# Substitutions in a Nanobody Against a SWIM-Type Domain-Containing Protein

The target is a SWIM-type domain-containing protein from Sulfolobaceae, and the binder is a nanobody.

Target sequence (possibly one domain of the protein): MLYVSRNGKVRINYLKREDSLLIAKGEVASSSKPNVFHKVEIVYSFEKKYLIRGSCDCEISSFYGICKHQLMLLYVSLRARKKISKTL

Starting nanobody, the first reference: QVQLQESGGGLVQSGGSLRLSCAASRNLDDTLFMGWYRQAPGNQRELVASILFTGQTAYVDSVKGRFTISRDIAENTVYLQMNSLNPEDTAVYYCKGWYVEDGDVVDYWGKGTQVTVSS

Predicted starting complex, target first:
């Protein structure tokens, strides 16, 4: 486990930058079911500023195929990457 | 608590344009998602356009090329530019935000603004 958010609701298990891509895998707490975490993966392009793909074991929004858990993992991963990079 | 307040609705002739604004009481940097929804009488509320915190946008097919979502982070405001309006666009338009609050995502809705397109 590479990073855990302050309230423990976002857990990053894998975070890697390959060229312009950020690859993150982790777990995000369910807002509706206590003590349940969803497994989430995302790939984000810094060049395009675009979430290329993502997966989550929850229901995915039909409009985008993007859910709150994917966006939260990306949001936290972008912040955690800066913090980890500065500390190393 | 976040307050979202829509404005810019009104009556417009078919083929006309309107610009909706959604003023947020809290910094847009704390959002994952901002979206415009609409609800016509007798219908379900439907997503029309959205913008992610990354700047990525998306639209339903029926408004592509006619509607544009944008934001001004300094003004904490999200916009919906609506061009080439037709009577089928008549609805109450709502702003919605997914705010990050202490590691959680909390949904906020505006009260809506009426858009009426006459033939």

Structures and outcomes alike are computed, not measured: each reported effect rests on how a structure prediction model scores the interface. Residues are numbered sequentially along each chain shown, not by an antibody scheme.

1. The first round makes two substitutions, D29W in CDR1 and Q56F in CDR2. In the reference, D29 only grazes the target's Y75, while Q56 lies against Y50 and its side chain hydrogen-bonds to the backbone of L51. If the binder undergoes D29W and Q56F together, its complex with the target is predicted to form about as readily, so the reference stays. W29 now makes a backbone hydrogen bond to Y75, and F56 rests on K49 and Y50 without the bond to L51. Nearby, the binder's F33 meets F63, and T54 contacts K49 and hydrogen-bonds to its backbone. The new contacts may simply offset the lost polar one.

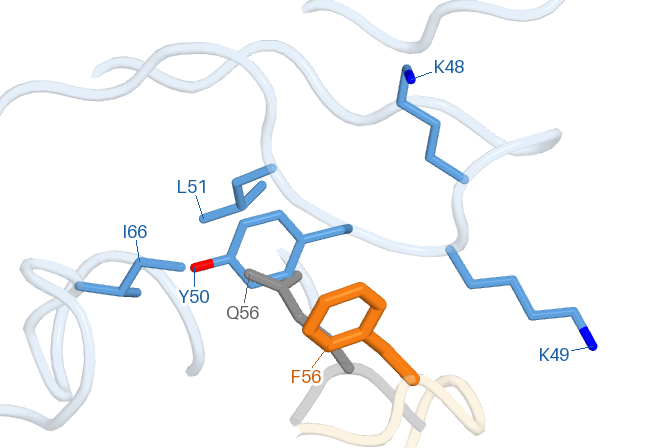
Close-up of Q56F, with the old side chain in gray, the new one in orange and the target's residues, including K49, Y50 and L51, in blue. Only one of the repeated predictions is pictured each time, with dashes for its possible hydrogen bonds; the discussion ignores those that don't recur across predictions.

2. This round combines S50H and T54I in CDR2 with V100A in CDR3. S50 has no lasting contact with the target, T54 sits against the strand residue Y44, and V100 lies on M72 and Y75 of the helix. The target bound by this triple variant is predicted to associate about as readily as with the reference, which is retained. H50 just brushes Y64 and I66. I54 reaches Y50 and L74 as well as Y44, but the smaller A100 keeps only Y75. D30 also gains a hydrogen bond to Y75, and V105 a contact with M72. Gains at one position may be balancing losses at another.

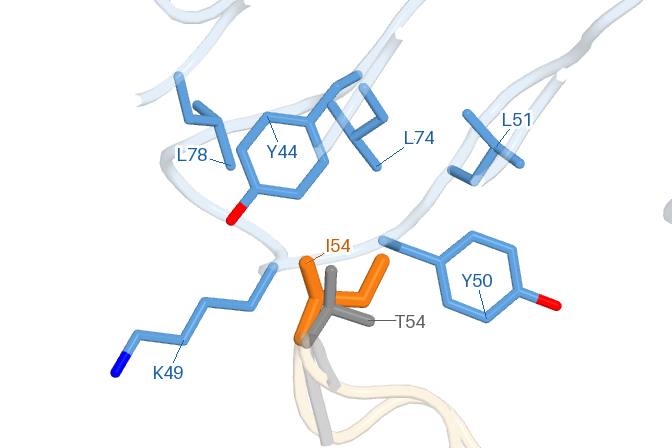
Close-up of T54I, with target residues Y44, Y50, L51 and L74 among those drawn.

3. Here L32I in CDR1 is paired with D104Y in CDR3. L32 nestles against L71, M72 and Y75, all on the target's helix; D104 lies on K9 and forms a salt bridge with it. The predicted binding outlook for L32I with D104Y is negative, and the reference is kept. I32 no longer meets M72, while Y104 touches K9 and S31 but cannot pair with the lysine's charge. New contacts from F33 to F63 and from L47 to Y64 do not make up the difference. The poorer fit at position 32 may matter, but this round cannot separate the two substitutions.

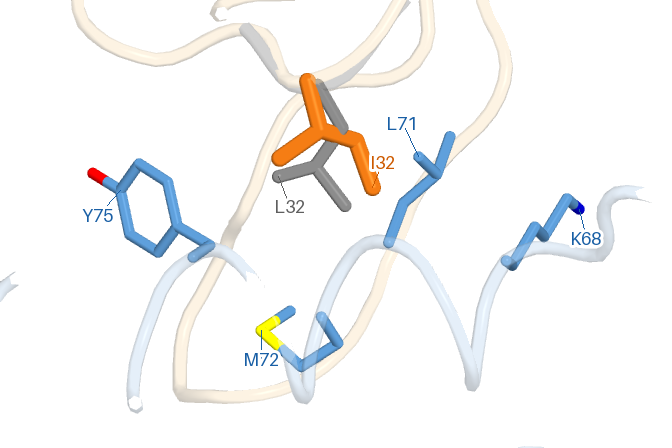
Close-up of L32I, with target residues K68, L71, M72 and Y75.

4. A single substitution, D102N, replaces an acidic CDR3 residue with its neutral counterpart of similar size. In the reference, D102 hydrogen-bonds to the target's N7 through its backbone. The predicted affinity for D102N shows no real departure from the reference, which remains in place. N102 makes the same backbone bond to N7. Because the side chain is not the part making that contact, its charge is probably of little consequence here.

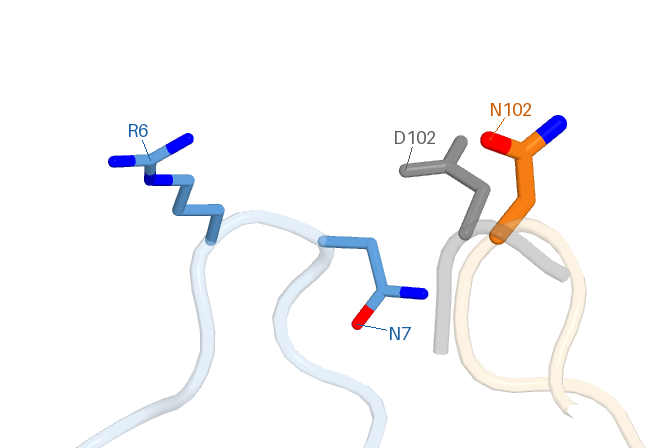
Close-up of D102N, with target residues R6 and N7.

5. T54F is tested alone in CDR2. The reference's T54, a small polar residue, contacts only Y44. It is the T54F variant whose binding to the target is assessed here, and that binding is predicted to be stronger than the reference's. F54 spreads over Y44, K49, Y50, L51, L71 and L74, bridging the target's strands and helix, and D29 gains a backbone hydrogen bond to R79. A large aromatic side chain probably suits this mostly nonpolar surface better than threonine does. T54F is carried forward in the new reference.

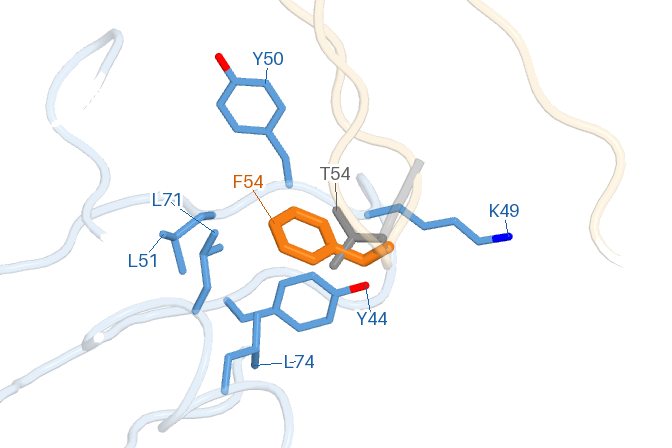
Close-up of T54F, with target residues Y44, K49, Y50, L51, L71 and L74.

6. Three CDR2 substitutions come together: S50W, F54I and A58G. In the current reference S50 touches F63, F54 covers the broad patch just described, and A58 rests on Y64. With S50W, F54I and A58G set against the reference, the predicted advantage in binding goes to the variant. W50 contacts both F63 and Y64. I54 retains Y44, Y50, L51 and L74 but releases K49 and L71; G58 has no lasting contact, and D29 loses its bond to R79. The larger aromatic surface at position 50 may help, though the gain belongs to the trio as tested. All three substitutions enter the reference.

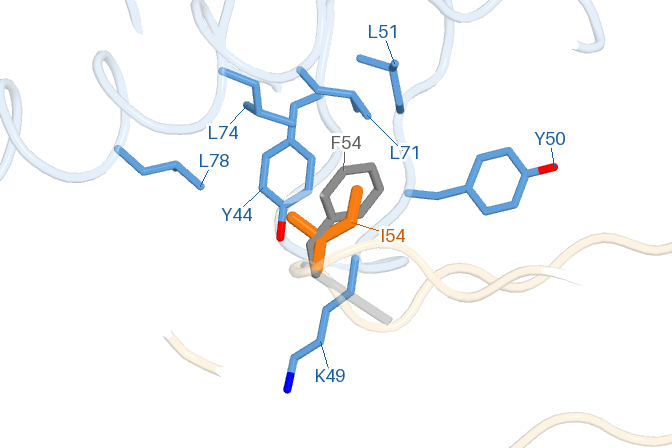
Close-up of F54I, with target residues Y44, Y50, L51, L71 and L74 among those drawn.

7. F33M changes one CDR1 residue. F33 sits against F63, in a loop of the target. If the binder undergoes F33M, its complex with the target is expected to form about as readily, and the reference is unchanged. M33 keeps the contact with F63. Both side chains are sizeable and nonpolar, which may be all this position requires.

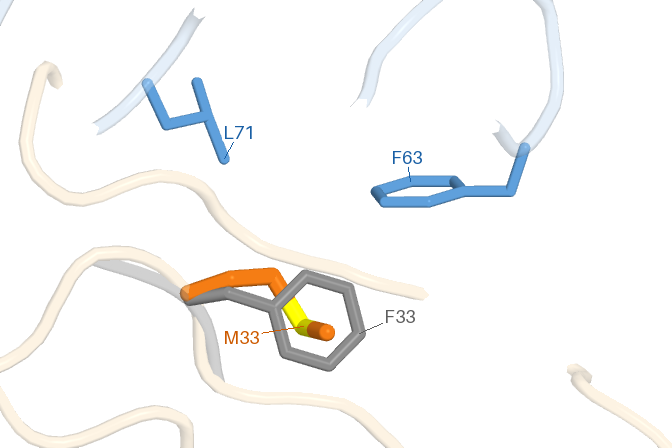
Close-up of F33M, with target residues F63 and L71.

8. T57I in CDR2 accompanies D104L in CDR3. T57 has no lasting contact with the target; D104 again lies on K9 and pairs with its charge. The target bound by the T57I and D104L variant is modelled as associating about as readily as with the reference, which stands. I57 still makes no steady contact. L104 rests on K9 and S31 without the salt bridge, and V105 gains M72. The added nonpolar contacts may compensate for the lost charge pair, so the salt bridge at 104 does not look indispensable in this setting.

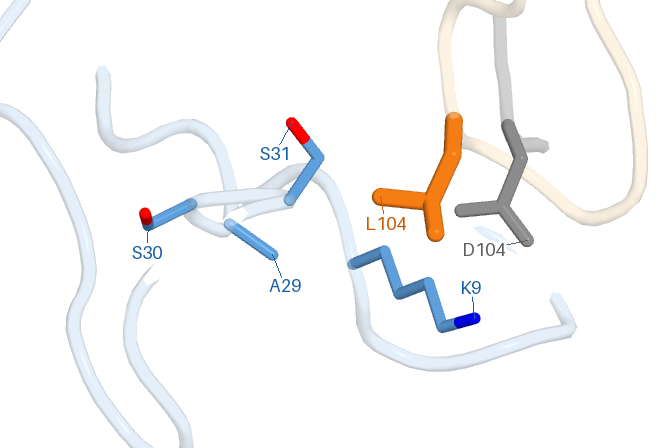
Close-up of D104L, with target residues K9, A29, S30 and S31.

9. This round joins D29E in CDR1, F53A in CDR2 and V100T in CDR3. D29 grazes Y75 and R79, F53 lies over L74, Y75 and L78 of the helix, and V100 contacts M72 and Y75. The predicted binding outlook for the triple variant is strongly negative, so the reference is kept. E29 and T100 meet the same target residues as their predecessors, whereas A53 has no steady contact. D104 gains a hydrogen bond to N7, and V105 touches M72. Loss of the large aromatic side chain at 53 is the likeliest reason, though the three substitutions were not tested apart.

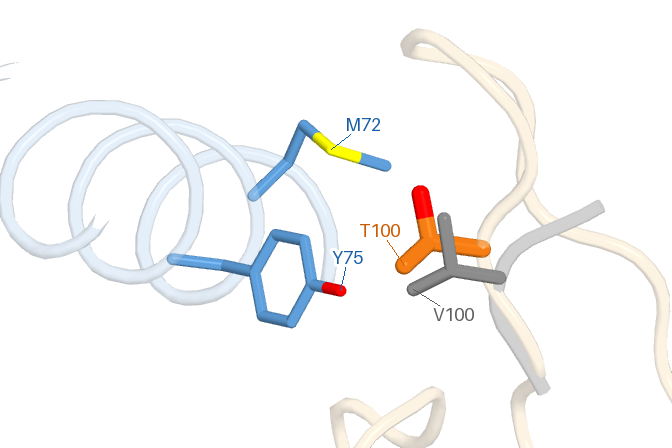
Close-up of V100T, with target residues M72 and Y75.

10. G103L puts a nonpolar side chain in CDR3 where there was none. G103 only skims N7, K9 and M72. The predicted affinity for G103L shows no clear departure from the reference, which is retained. L103 now rests on N7. Since asparagine is polar, a leucine may gain little from touching it.

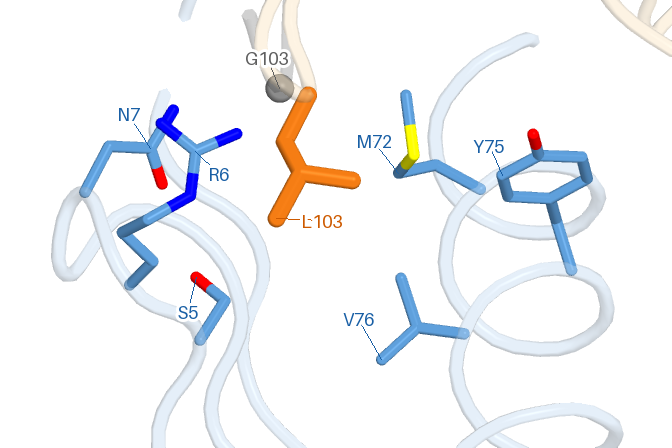
Close-up of G103L, with target residues N7, M72 and Y75 among those drawn.

11. L32G in CDR1 is combined with Y59T in CDR2. L32 contacts L71, M72 and Y75, while Y59 makes only slight contact with Y64. It is the L32G and Y59T variant whose binding is assessed here, and that binding is predicted to be much weaker than the reference's, which stays. The model places neither G32 nor T59 with enough certainty to assign contacts. Glycine has no side chain with which to cover the helix, a probable part of the loss, but the share due to Y59T is unknown.

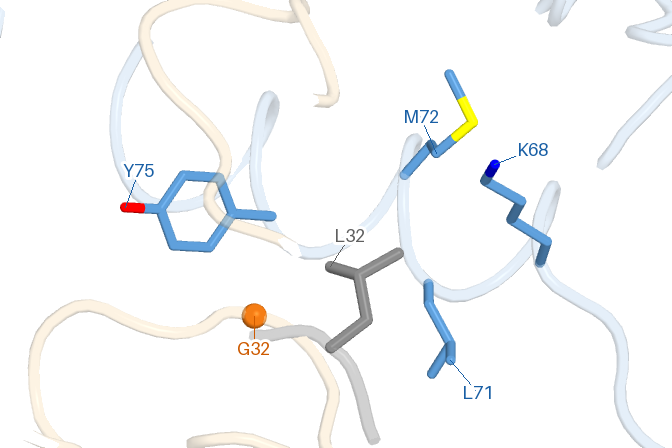
Close-up of L32G, with target residues K68, L71, M72 and Y75.

12. T31A in CDR1 is paired with V100P in CDR3. T31 has no steady contact with the target, and V100 lies on M72 and Y75. With T31A and V100P set against the reference, the predicted advantage in binding goes to the variant. A31 still touches nothing steadily, and P100 meets the same two residues as valine did. The changes appear elsewhere: D30 hydrogen-bonds to Y75 and forms a salt bridge with R79, and D102 adds a backbone hydrogen bond to K9, while D104 no longer lies against K9. The new pairing of opposite charges may contribute. Both substitutions are carried forward, with their separate effects unresolved.

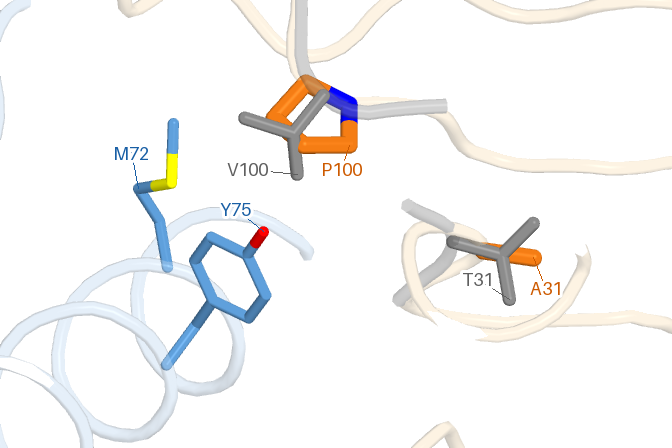
Close-up of V100P and T31A, with target residues M72 and Y75.

13. L52Y is a lone substitution in CDR2. L52 rests on L71, near the middle of the target's helix. If the binder undergoes L52Y, its complex with the target is predicted to form much less readily, and the reference remains. Y52 touches both I66 and L71, yet the neighbouring W50 loses F63. Tyrosine is bulkier and more polar than leucine, so it may fit this nonpolar spot poorly despite reaching an extra residue.

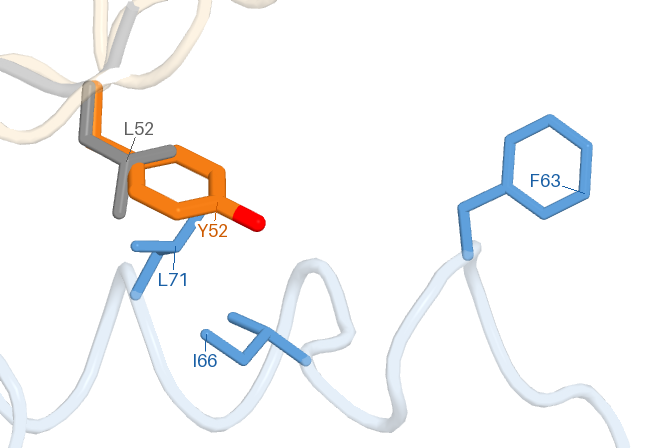
Close-up of L52Y, with target residues F63, I66 and L71.

14. F53W and I54V in CDR2 join D102Y in CDR3. F53 covers L74, Y75 and L78; I54 contacts Y44, Y50, L51 and L74; D102 makes backbone hydrogen bonds to N7 and K9. The target bound by this triple variant is predicted to associate much less readily than with the reference, which is kept. W53 loses L78, V54 holds only Y44, and Y102 merely grazes N7. D30 loses both Y75 and R79, and L32 loses L71. F33 gains L71, and L47 gains contact with Y64 and a backbone hydrogen bond to it. Valine's smaller size may explain the shrunken contact at 54, but the overall decline cannot be assigned to one substitution.

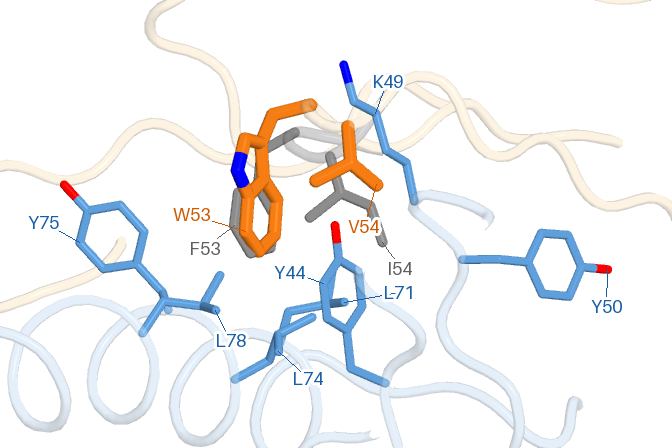
Close-up of F53W and I54V, with target residues Y44, Y50, L74, Y75 and L78 among those drawn.

15. L32I in CDR1 is combined with L52I and Y59P in CDR2. L32 lies on L71, M72 and Y75, L52 on L71, and Y59 lightly touches Y64. The predicted binding outlook for this triple variant is strongly negative, and the reference stays. I32 again misses M72. I52 contacts F63 and L71, P59 makes a backbone hydrogen bond to Y64, and W50 gains I66. However, D30 loses its bonds to Y75 and R79, and D102 its bond to K9. The loss of a charge pair may add to the decline; the three substitutions remain entangled.

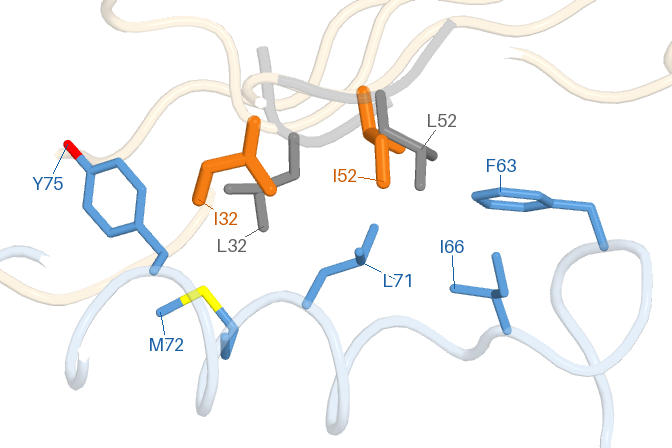
Close-up of L32I and L52I, with target residues F63, I66, L71, M72 and Y75.

16. L52Y returns, now with W98N in CDR3. L52 rests on L71, and W98 spans F63, K68 and L71. The predicted affinity for L52Y with W98N shows a steep decline from the reference, which is retained. Y52 again meets I66 and L71, while N98 has no steady contact. L32 loses L71, and both F33 and L47 lose F63. D102 gains a salt bridge with R6, and D104 touches K9. A small polar asparagine cannot replace tryptophan's broad aromatic surface, but L52Y alone already brings a large predicted loss, so the share due to W98N is unclear.

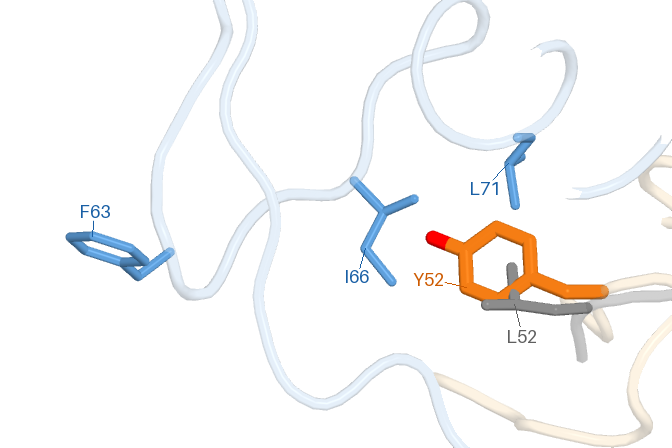
Close-up of L52Y, with target residues F63, I66 and L71.

The overall best is therefore the reference set in round 12, which carries T31A, S50W, T54I, A58G and V100P relative to the start. It is predicted to bind far better than the starting nanobody.

Best design: QVQLQESGGGLVQSGGSLRLSCAASRNLDDALFMGWYRQAPGNQRELVAWILFIGQTGYVDSVKGRFTISRDIAENTVYLQMNSLNPEDTAVYYCKGWYPEDGDVVDYWGKGTQVTVSS

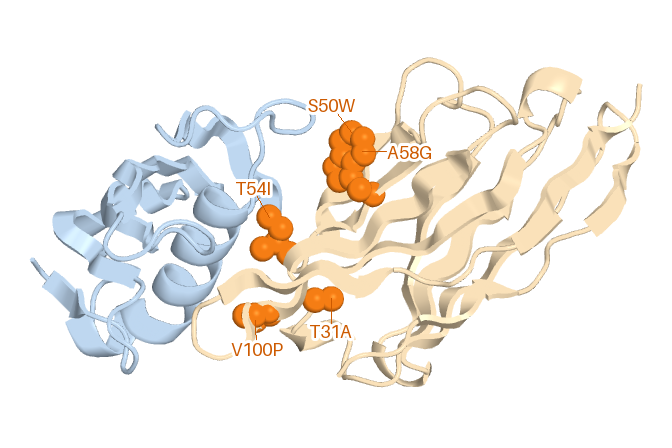
The whole complex, with the target in pale blue, the binder in pale orange and the side chains that differ from the start as orange spheres.

What this target wants, as far as the predictions show, is a well-fitted nonpolar surface against its helix, especially L71, M72, L74, Y75 and L78, extending to F63 and Y64 in the loop and to Y44, Y50 and L51 in the strands.

The predictions favor leucine at binder position 52, where tyrosine alone is heavily penalized. Leucine at 32 and phenylalanine at 53 also look worth keeping: every variant tried at either position fares worse, though always alongside other substitutions. Position 54 favors a large nonpolar side chain. Phenylalanine clearly improves on threonine, and isoleucine serves well beside W50 and G58, while valine appears only in a losing combination. Tryptophan at 50 and proline at 100 belong to favored combinations, but neither has been isolated.

Charge plays a supporting role around the nonpolar center. In the best design, D30 pairs with R79, D104 with K9 and D107 with K68. The pairing at 104 seems replaceable in at least one context, and D107 was never varied. At 102, the backbone makes the contact, so asparagine does as well as aspartate. Positions 33 and 103 tolerate the single changes tried, to methionine and leucine respectively.

The predictions advise against stripping nonpolar bulk from the center of the interface, and against assuming that a larger side chain will help because it touches more. L52Y gains a contact and still loses badly, so fit appears to matter as much as reach.